The target is a GlcG/HbpS family heme-binding protein from Mailhella.

Target sequence: MVDVTLYHSIRNILNSLDELAADGAPVCLAIMHNDGALAALLRMPGVPGRIEHMAKGKAYTSVKMGCTTSALHDRLVRENITLADFMDPGMTSMPGGVPLIDKEGGILLGIGVSGRTAAEDEVLALRIRDMLQNDLNK

Starting nanobody, numbered sequentially along the chain: EVQLVESGGGVVQPGGSLRLSCVASRILFGLHYMAWYRQTPGNQRDWLATIYSSGDTGYADSVKGRFTVSRDNAKNTVYLQMNSLRPEDTALYYCRDLDTGYWGQGTLVTVSS

Modelled complex:
């Protein structure tokens, strides 16, 4: 039910990535299931291979923490703690990771974007998240 | 730094109306999903309504048709219009930014004759 809708929406996002990213530098897009398993990965032409790892880390972190990676960054600064304190080498606080959230606040997927500035990555990830959300609302 | 500040709570008679406000300080507010919850003593916070960045909304069955959530992105503000209030609506009402997971401090609504 929800998984089938998300599967089709993810396929549509992948097919549309060129248009979605047309306003700036090419990106790598990663989408993670809420169990931490990879749902999709697409690296646009011209994006270095190492960016793949960062996109996955952003998607992963947004699932595990239930928040944007920029919110995690703000928390680390505010509480004077480091990312290493979480004991999970797969996490990143680099902005560009966002969660897909159901209406009650439950986490369904994580979306990670890398290839631009961190702020630009986050904006694009939020827009991709909105496209997935809109399909769920149909 | 994220700050959510609720206001508009107070005492109202059954059948009355009240409008809650939640002001956010984030510059990406227009891209975030915002929600309202309420809590009675000894219970967990109950979800009431969500407003998406698109302006689309969703409601819990218990408030559907009586409560309306809306947003004004120019003012970084989310509203909860509560109509046909009942004594069981008495609670501490919270605003939440679903993208960050942050909560406001809450505003108390008391419905009593």
């Amino acid at each position: 039910m929800v998984d089938v809708t998300l599967y089709h929406s993810i396929r549509n996002i992948l097919n549309s990535l060129d248009e979605l990213a047309a306003d700036g530098a090419p990106v790598c897009l990663a989408i993670m299931h809420n169990d931490g398993a990879l749902a999709a990965l697409l690296r646009m032409p011209g994006v270095p291979g190492r960016i793949e790892h960062m996109a996955k880390g952003k998607a992963y972190t947004s699932v595990k923490m239930g928040c944007t990676t920029s919110a995690l960054h703000d928390r680390l600064v505010r509480e004077n703690i480091t990312l290493a304190d979480f004991m999970d080498p797969g996490m990143t606080s680099m902005p560009g990771g966002v969660p897909l959230i159901d209406k009650e606040g439950g986490i369904l997927l994580g979306i990670g974007v890398s290839g631009r500035t961190a702020a630009e990555d986050e904006v694009l990830a939020l827009r991709i998240r909105d496209m997935l959300q809109n399909d769920l609302n149909k | 730094e994220v700050q959510l500040v609720e206001s508009g709570g107070g005492v109202v008679q059954p059948g009355g109306s009240l409008r809650l406000s939640c002001v956010a300080s984030r510059i990406l507010f227009g891209l975030h999903y915002m929600a309202w919850y309420r809590q009675t003593p000894g219970n967990q916070r109950d979800w009431l309504a969500t407003i998406y960045s698109s302006g689309d909304t969703g409601y819990a069955d218990s408030v559907k048709g009586r409560f309306t959530v809306s947003r004004d992105n120019a003012k970084n503000t989310v509203y909860l219009q509560m109509n046909s209030l009942r004594p069981e609506d008495t609670a501490l009402y919270y605003c939440r930014d679903l993208d960050t997971g942050y909560w406001g401090q809450g505003t108390l609504v008391t419905v009593s004759s």

All structures and outcomes here are computed rather than measured, with each effect reflecting how a prediction rates the interface.

The first mutant carries L31→S, Y52→Q and S54→W, and it comes out far behind the starting design in the prediction. Originally, the binder's L31 rests against target V123 and L126, and its Y52 against target K103, Q133 and N137. The mutant docks differently: S31 grazes target K64, Q52 hydrogen-bonds to the backbone of target M87, and W54 finds no lasting partner. Losing two large contact surfaces may have unseated the original arrangement.

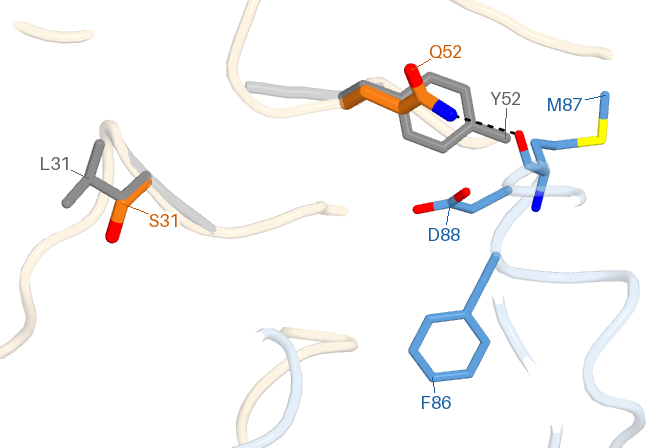
Y52→Q and L31→S near target F86, M87 and D88, with the old binder overlaid on the new pose (old side chains gray, new ones orange, target residues blue). Throughout, dashed lines are the polar contacts of just the one model drawn; only those that persist from model to model count as bonds in the text.

With L28→Y, Y33→S and T100→N, the prediction puts the mutant far behind and cannot place it reliably. In the starting binder, L28 touches target E122 and T100 touches target A71, while Y33 lies against target R129 and Q133 and hydrogen-bonds to R129 and D130. Serine keeps a hydroxyl but lacks tyrosine's reach and ring, a plausible cost that cannot be separated from the other mutations.

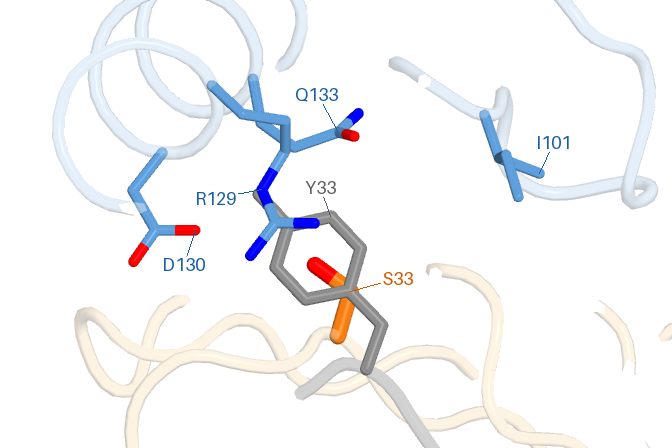
Y33→S with target I101, R129, D130 and Q133.

R26→S, Y52→D and Y102→W together come out far behind, with no dependable docking. All three alter an existing contact: binder R26 forms a salt bridge with target D74, Y52 supplies a broad aromatic surface, and Y102 leans on and hydrogen-bonds to target R78. Tryptophan remains aromatic but cannot reproduce tyrosine's hydroxyl.

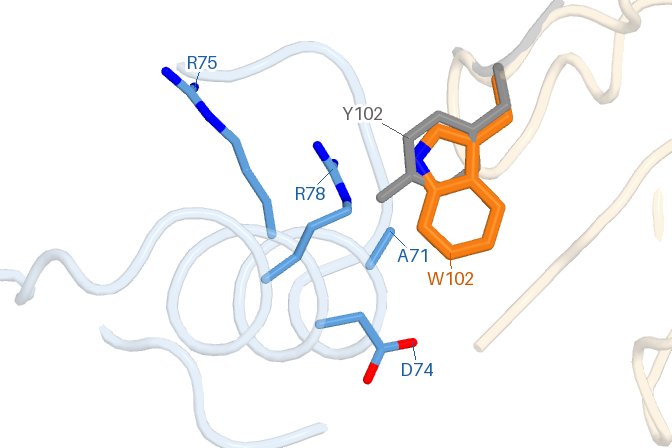
Y102→W with target A71, D74, R75 and R78.

The combination Y52→D, S53→R and L98→F also lands far behind in the prediction, and its placement is uncertain. In the starting binder, S53 hydrogen-bonds to target D130, and L98 in CDR3 sits against target I101 and G105. Arginine might pair with D130 in principle, but is much longer than serine. Y52→D, shared with the previous mutant, is another suspect.

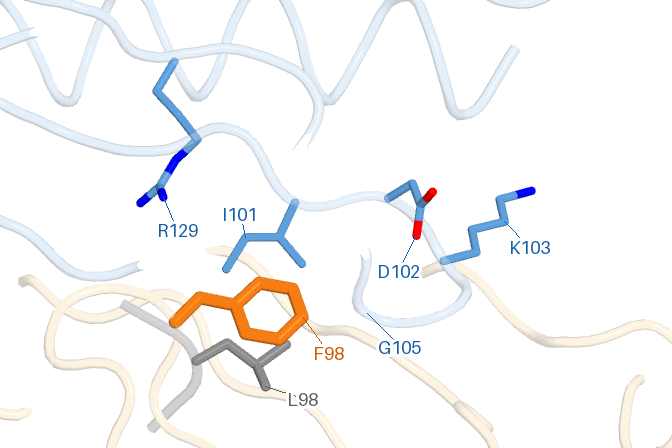
L98→F with target I101, D102, K103, G105 and R129.

Next come L31→Y, Y59→W and L98→F, and this mutant comes out ahead in the prediction. Binder F98 keeps leucine's contacts with target I101 and G105 and extends to K103 and E104, suggesting that a flat ring covers this loop better. Y31 retains target L126 and the backbone hydrogen bond to R129 but gives up V123, while position 59 still only brushes target K103. The gain belongs to the three mutations together, and all are carried forward in the best design so far.

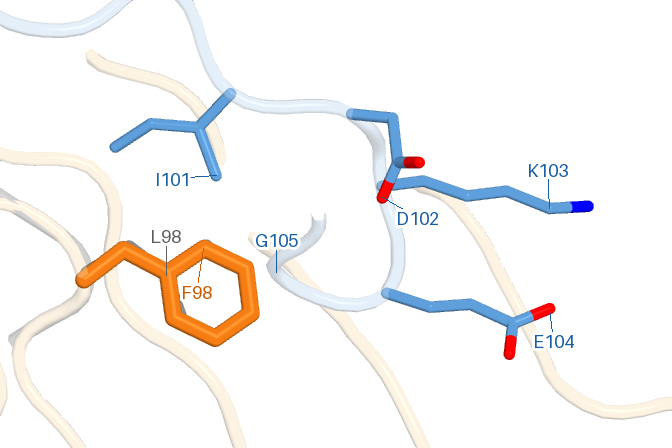
L98→F with target I101 and the D102–G105 loop.

Y31→L, W59→Y and F98→W leave the design behind the best so far. Two are reversions, so this is the starting nanobody with tryptophan at 98. W98 contacts target I101, D102 and K103 but loses E104 and G105. The binder's framework suffers too: Y37 and W47 lose their hydrogen bonds to the backbone of target E104 and K103, respectively. The larger ring may disturb how this loop sits against the nanobody.

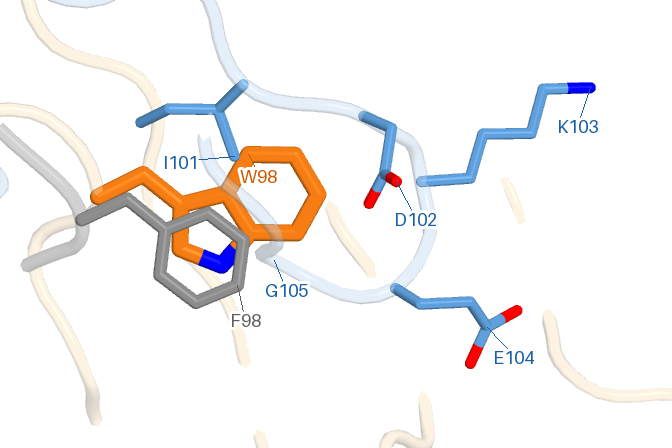
F98→W with target I101 and the D102–G105 loop.

A mutant with Y33→R, Y52→L and Y102→F comes out far behind, and the prediction settles on no clear arrangement. Arginine at binder position 33 would bring a positive charge close to target R129. Leucine offers less surface for target K103 and Q133, and phenylalanine lacks the hydroxyl for bonding to target R78.

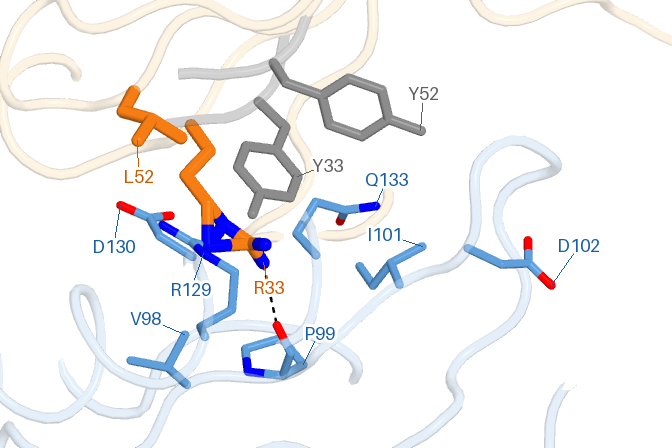
Y33→R and Y52→L with target residues including I101, R129, D130 and Q133.

The prediction places L28→T, Y33→R and F98→H far behind as well, without a trustworthy complex. Binder Y52 is intact this time, so the design can fall back without losing it. The recurring Y33→R may be responsible, though the more polar histidine could also suit target I101 less well, and threonine may not reach target E122.

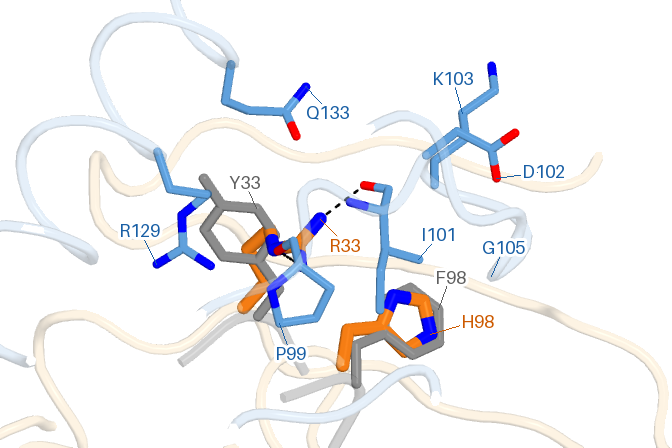
Y33→R and F98→H with target residues including I101, K103, R129 and Q133.

S53→N, F98→L and D99→Y put the mutant far behind in the prediction. Binder N53 still bonds to target D130, and L98 covers only target I101 and G105. Y99 keeps the backbone hydrogen bond with target T68 and adds contacts with V98, P99 and I101, but exchanges aspartate's salt bridge with target R129 for a hydrogen bond. Binder Y33 also loses its bonds to R129 and D130. The added contacts apparently cannot make up for the disrupted polar network.

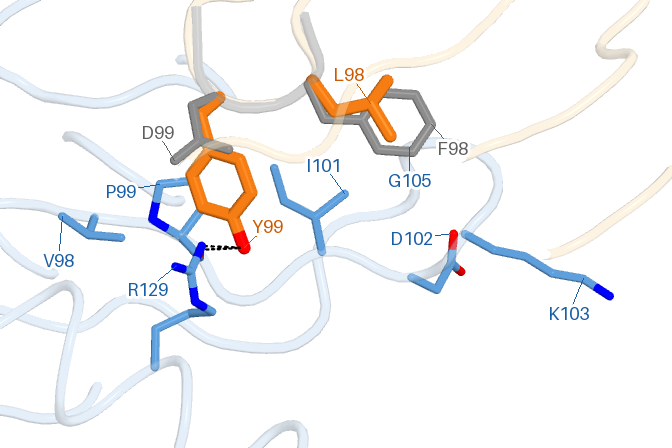
D99→Y and F98→L with target residues including V98, P99, I101 and R129.

When Y33→D, Y52→N and T100→L are combined, the mutant comes out far behind and has no reliable position on the target. Short polar groups replace both binder rings that meet target Q133. Aspartate could complement target R129, but would also approach the like-charged D130. Leucine adds bulk where threonine meets target A71.

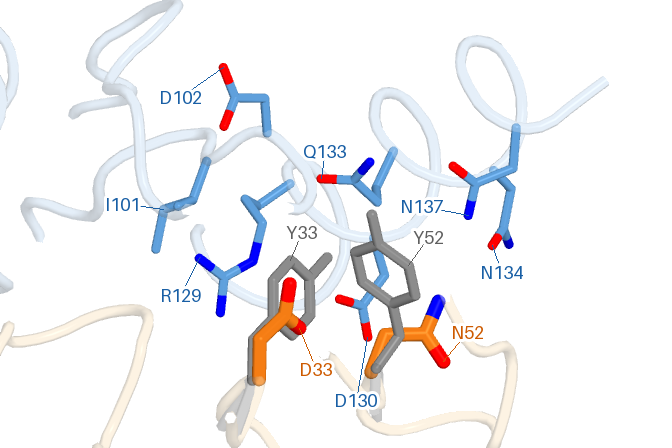
Y33→D and Y52→N with target residues including R129, D130 and Q133, the mutant overlaid on the earlier design's pose.

Y31→L, Y52→T and F98→L give a mutant that falls far behind in the prediction, its docking unresolved. Both leucines were present in the starting nanobody, which docked well enough to show its contacts. Apart from the peripheral W59, only T52 differs from that design, which points to the loss of binder Y52's ring against target K103 and Q133.

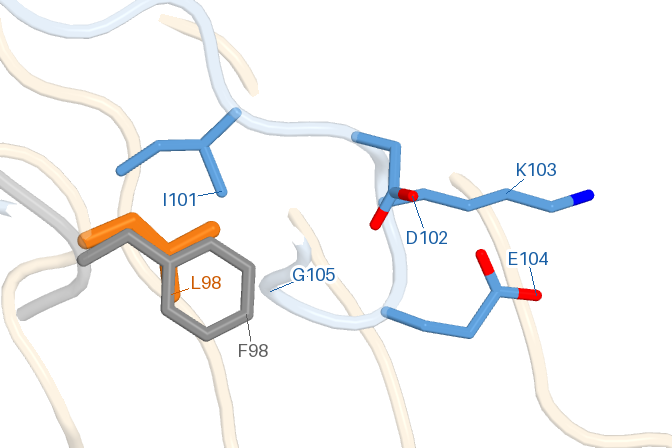
F98→L with target I101 and the D102–G105 loop.

For L28→F, F98→P and D99→W, the prediction is again far behind the best design so far. The nanobody adopts another pose, with W99 against target D35, G36, Y60, V63 and K64, and neither F28 nor P98 holding a contact. Proline constrains the CDR3 backbone and tryptophan cannot form the salt bridge to target R129, so the original fit has probably lost its support.

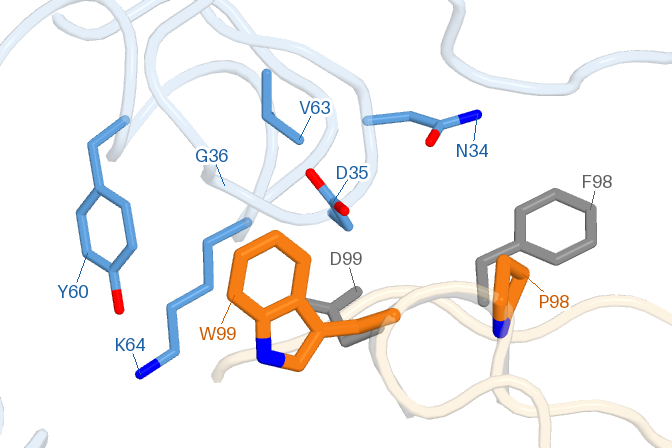
D99→W and F98→P with target residues including D35, Y60, V63 and K64, the old binder overlaid on the new pose.

Y31→W, T50→D and Y52→R come out far behind, leaving the complex poorly defined. Binder T50 normally touches target K103 and hydrogen-bonds to its backbone, a fit that aspartate may not preserve despite its complementary charge. Arginine at 52 would put a positive charge near that same lysine, and tryptophan may crowd target L126.

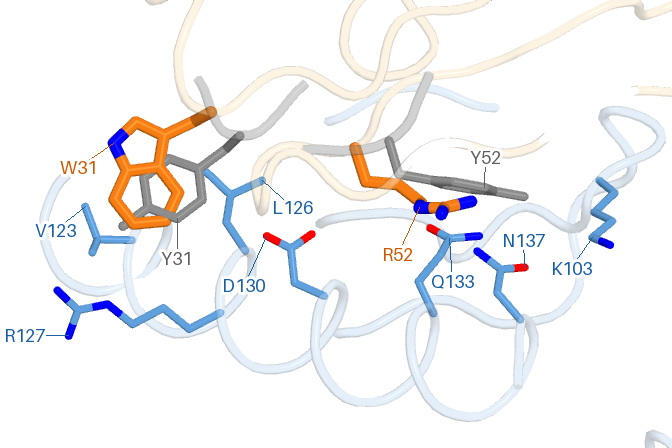
Y31→W and Y52→R with target residues including K103, L126, Q133 and N137.

The mutant bearing R26→V, Y31→L and Y33→F finishes far behind in the prediction. Binder L31 preserves the contacts Y31 made, and F33 still lies against target R129 and Q133. What disappears is mostly polar: position 33's hydrogen bonds to target R129 and D130, and position 26's salt bridge to target D74. Binder F98 also slips off target E104. Keeping the ring at 33 is not enough here, though the missing hydroxyl and missing charge cannot be weighed separately.

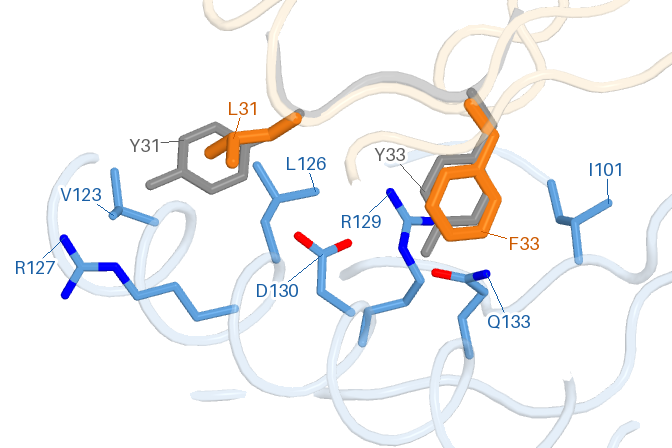
Y33→F and Y31→L with target residues including L126, R129, D130 and Q133.

With L28→H, W59→E and F98→Y, the design comes out ahead in the prediction. Binder Y98 stays against target I101, K103 and G105, drops the E104 contact, and adds hydrogen bonds to the backbone of K103 and G105. A ring with a hydroxyl plausibly suits a loop with accessible backbone groups, although this mutation is not tested alone. Neither H28 nor E59 keeps a consistent contact, and binder S53 loses its bond to target D130. All three mutations pass into the new best design so far.

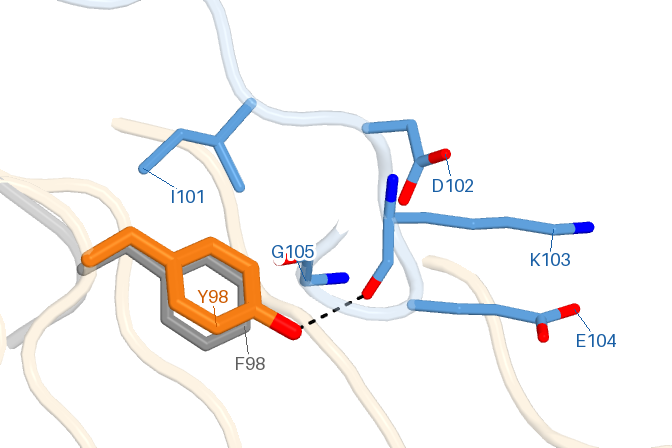
F98→Y with target I101 and the D102–G105 loop.

R96→L, Y98→R and G101→N come out behind that design. Binder R98 touches target I101, E104 and G105 and bonds to the K103 backbone, but loses the bond to G105. Position 96 gives up only a faint contact. Meanwhile, binder N101, Y52 and S53 gain hydrogen bonds to target G66, K103 and D130, respectively. The contacts do not clearly explain the decline, though a flexible arginine may fit the loop less snugly than a ring.

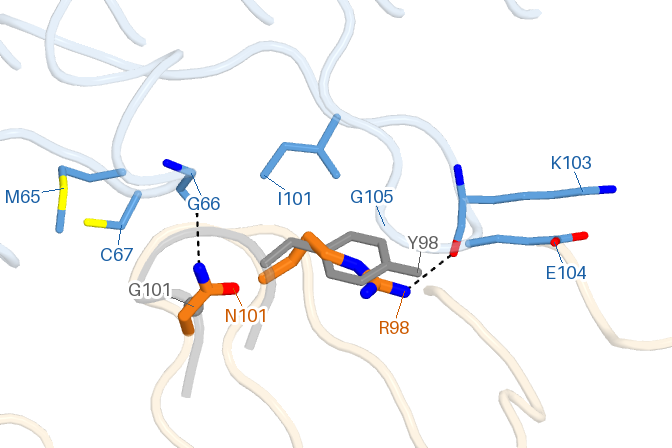
Y98→R and G101→N with target residues including G66, I101, K103 and G105.

Combining Y31→W, Y33→K and R96→K sends the mutant far behind in the prediction, with no convincing placement. The change at binder position 96 is conservative and affects a marginal contact with target G105. Likelier causes are the extra bulk beside target L126, or a lysine that removes Y33's ring and adds positive charge near target R129.

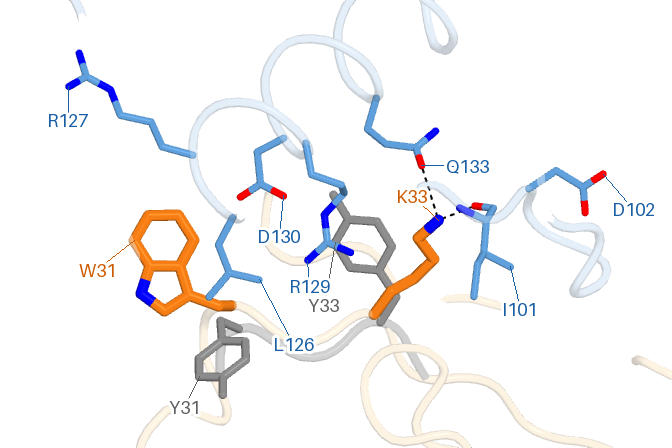
Y31→W and Y33→K with target residues including L126, R129, D130 and Q133.

Y31→G, T50→V and D99→N come out far behind, and the docking is again uncertain. Glycine leaves no side chain to meet target L126. The other mutations roughly preserve shape while changing chemistry: valine lacks the hydroxyl that presumably bonds to the backbone of target K103, and asparagine lacks the charge that pairs with target R129.

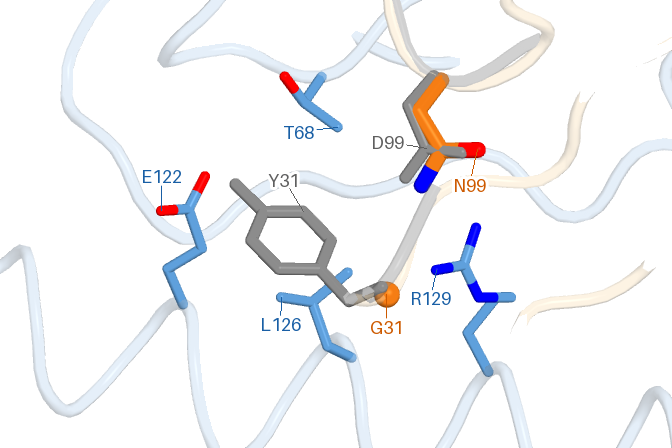
D99→N and Y31→G with target T68, E122, L126 and R129, the mutant overlaid on the earlier design's pose.

The best design overall carries L28→H, L31→Y, Y59→E and L98→Y relative to the start. It comes out ahead of the starting nanobody, and its interface is predicted with confidence.

Final sequence: EVQLVESGGGVVQPGGSLRLSCVASRIHFGYHYMAWYRQTPGNQRDWLATIYSSGDTGEADSVKGRFTVSRDNAKNTVYLQMNSLRPEDTALYYCRDYDTGYWGQGTLVTVSS

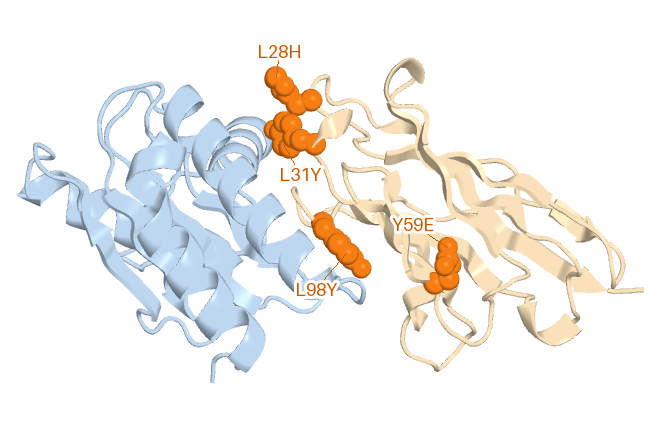
The whole final complex, with the target pale blue, the binder pale orange and side chains that differ from the start as orange spheres.

The predictions favor a binder that engages both the target's I101–G105 stretch and the helix bearing L126, R129, D130 and Q133. At the helix, they favor binder Y33 for its ring and hydroxyl, Y52 for its surface against Q133, and D99 for its charge opposite R129. Every mutant altering one of these falls far behind, although always with other mutations present. Position 31 accommodates tyrosine or leucine against target L126.

At the loop, the favored design has tyrosine at 98, offering both a flat surface and backbone hydrogen bonding, supported by binder Y37, W47 and T50. At the edge, it retains binder R26 opposite target D74, T100 against A71 and Y102 against R78, while positions 28 and 59 need no lasting contact. The predictions argue against small or charged replacements at 33 and 52, losing the negative charge at 99, and tryptophan at 31, 98 or 99. Extra contacts appear to be worth little when they come at the expense of the network around target R129 or the fit to the loop.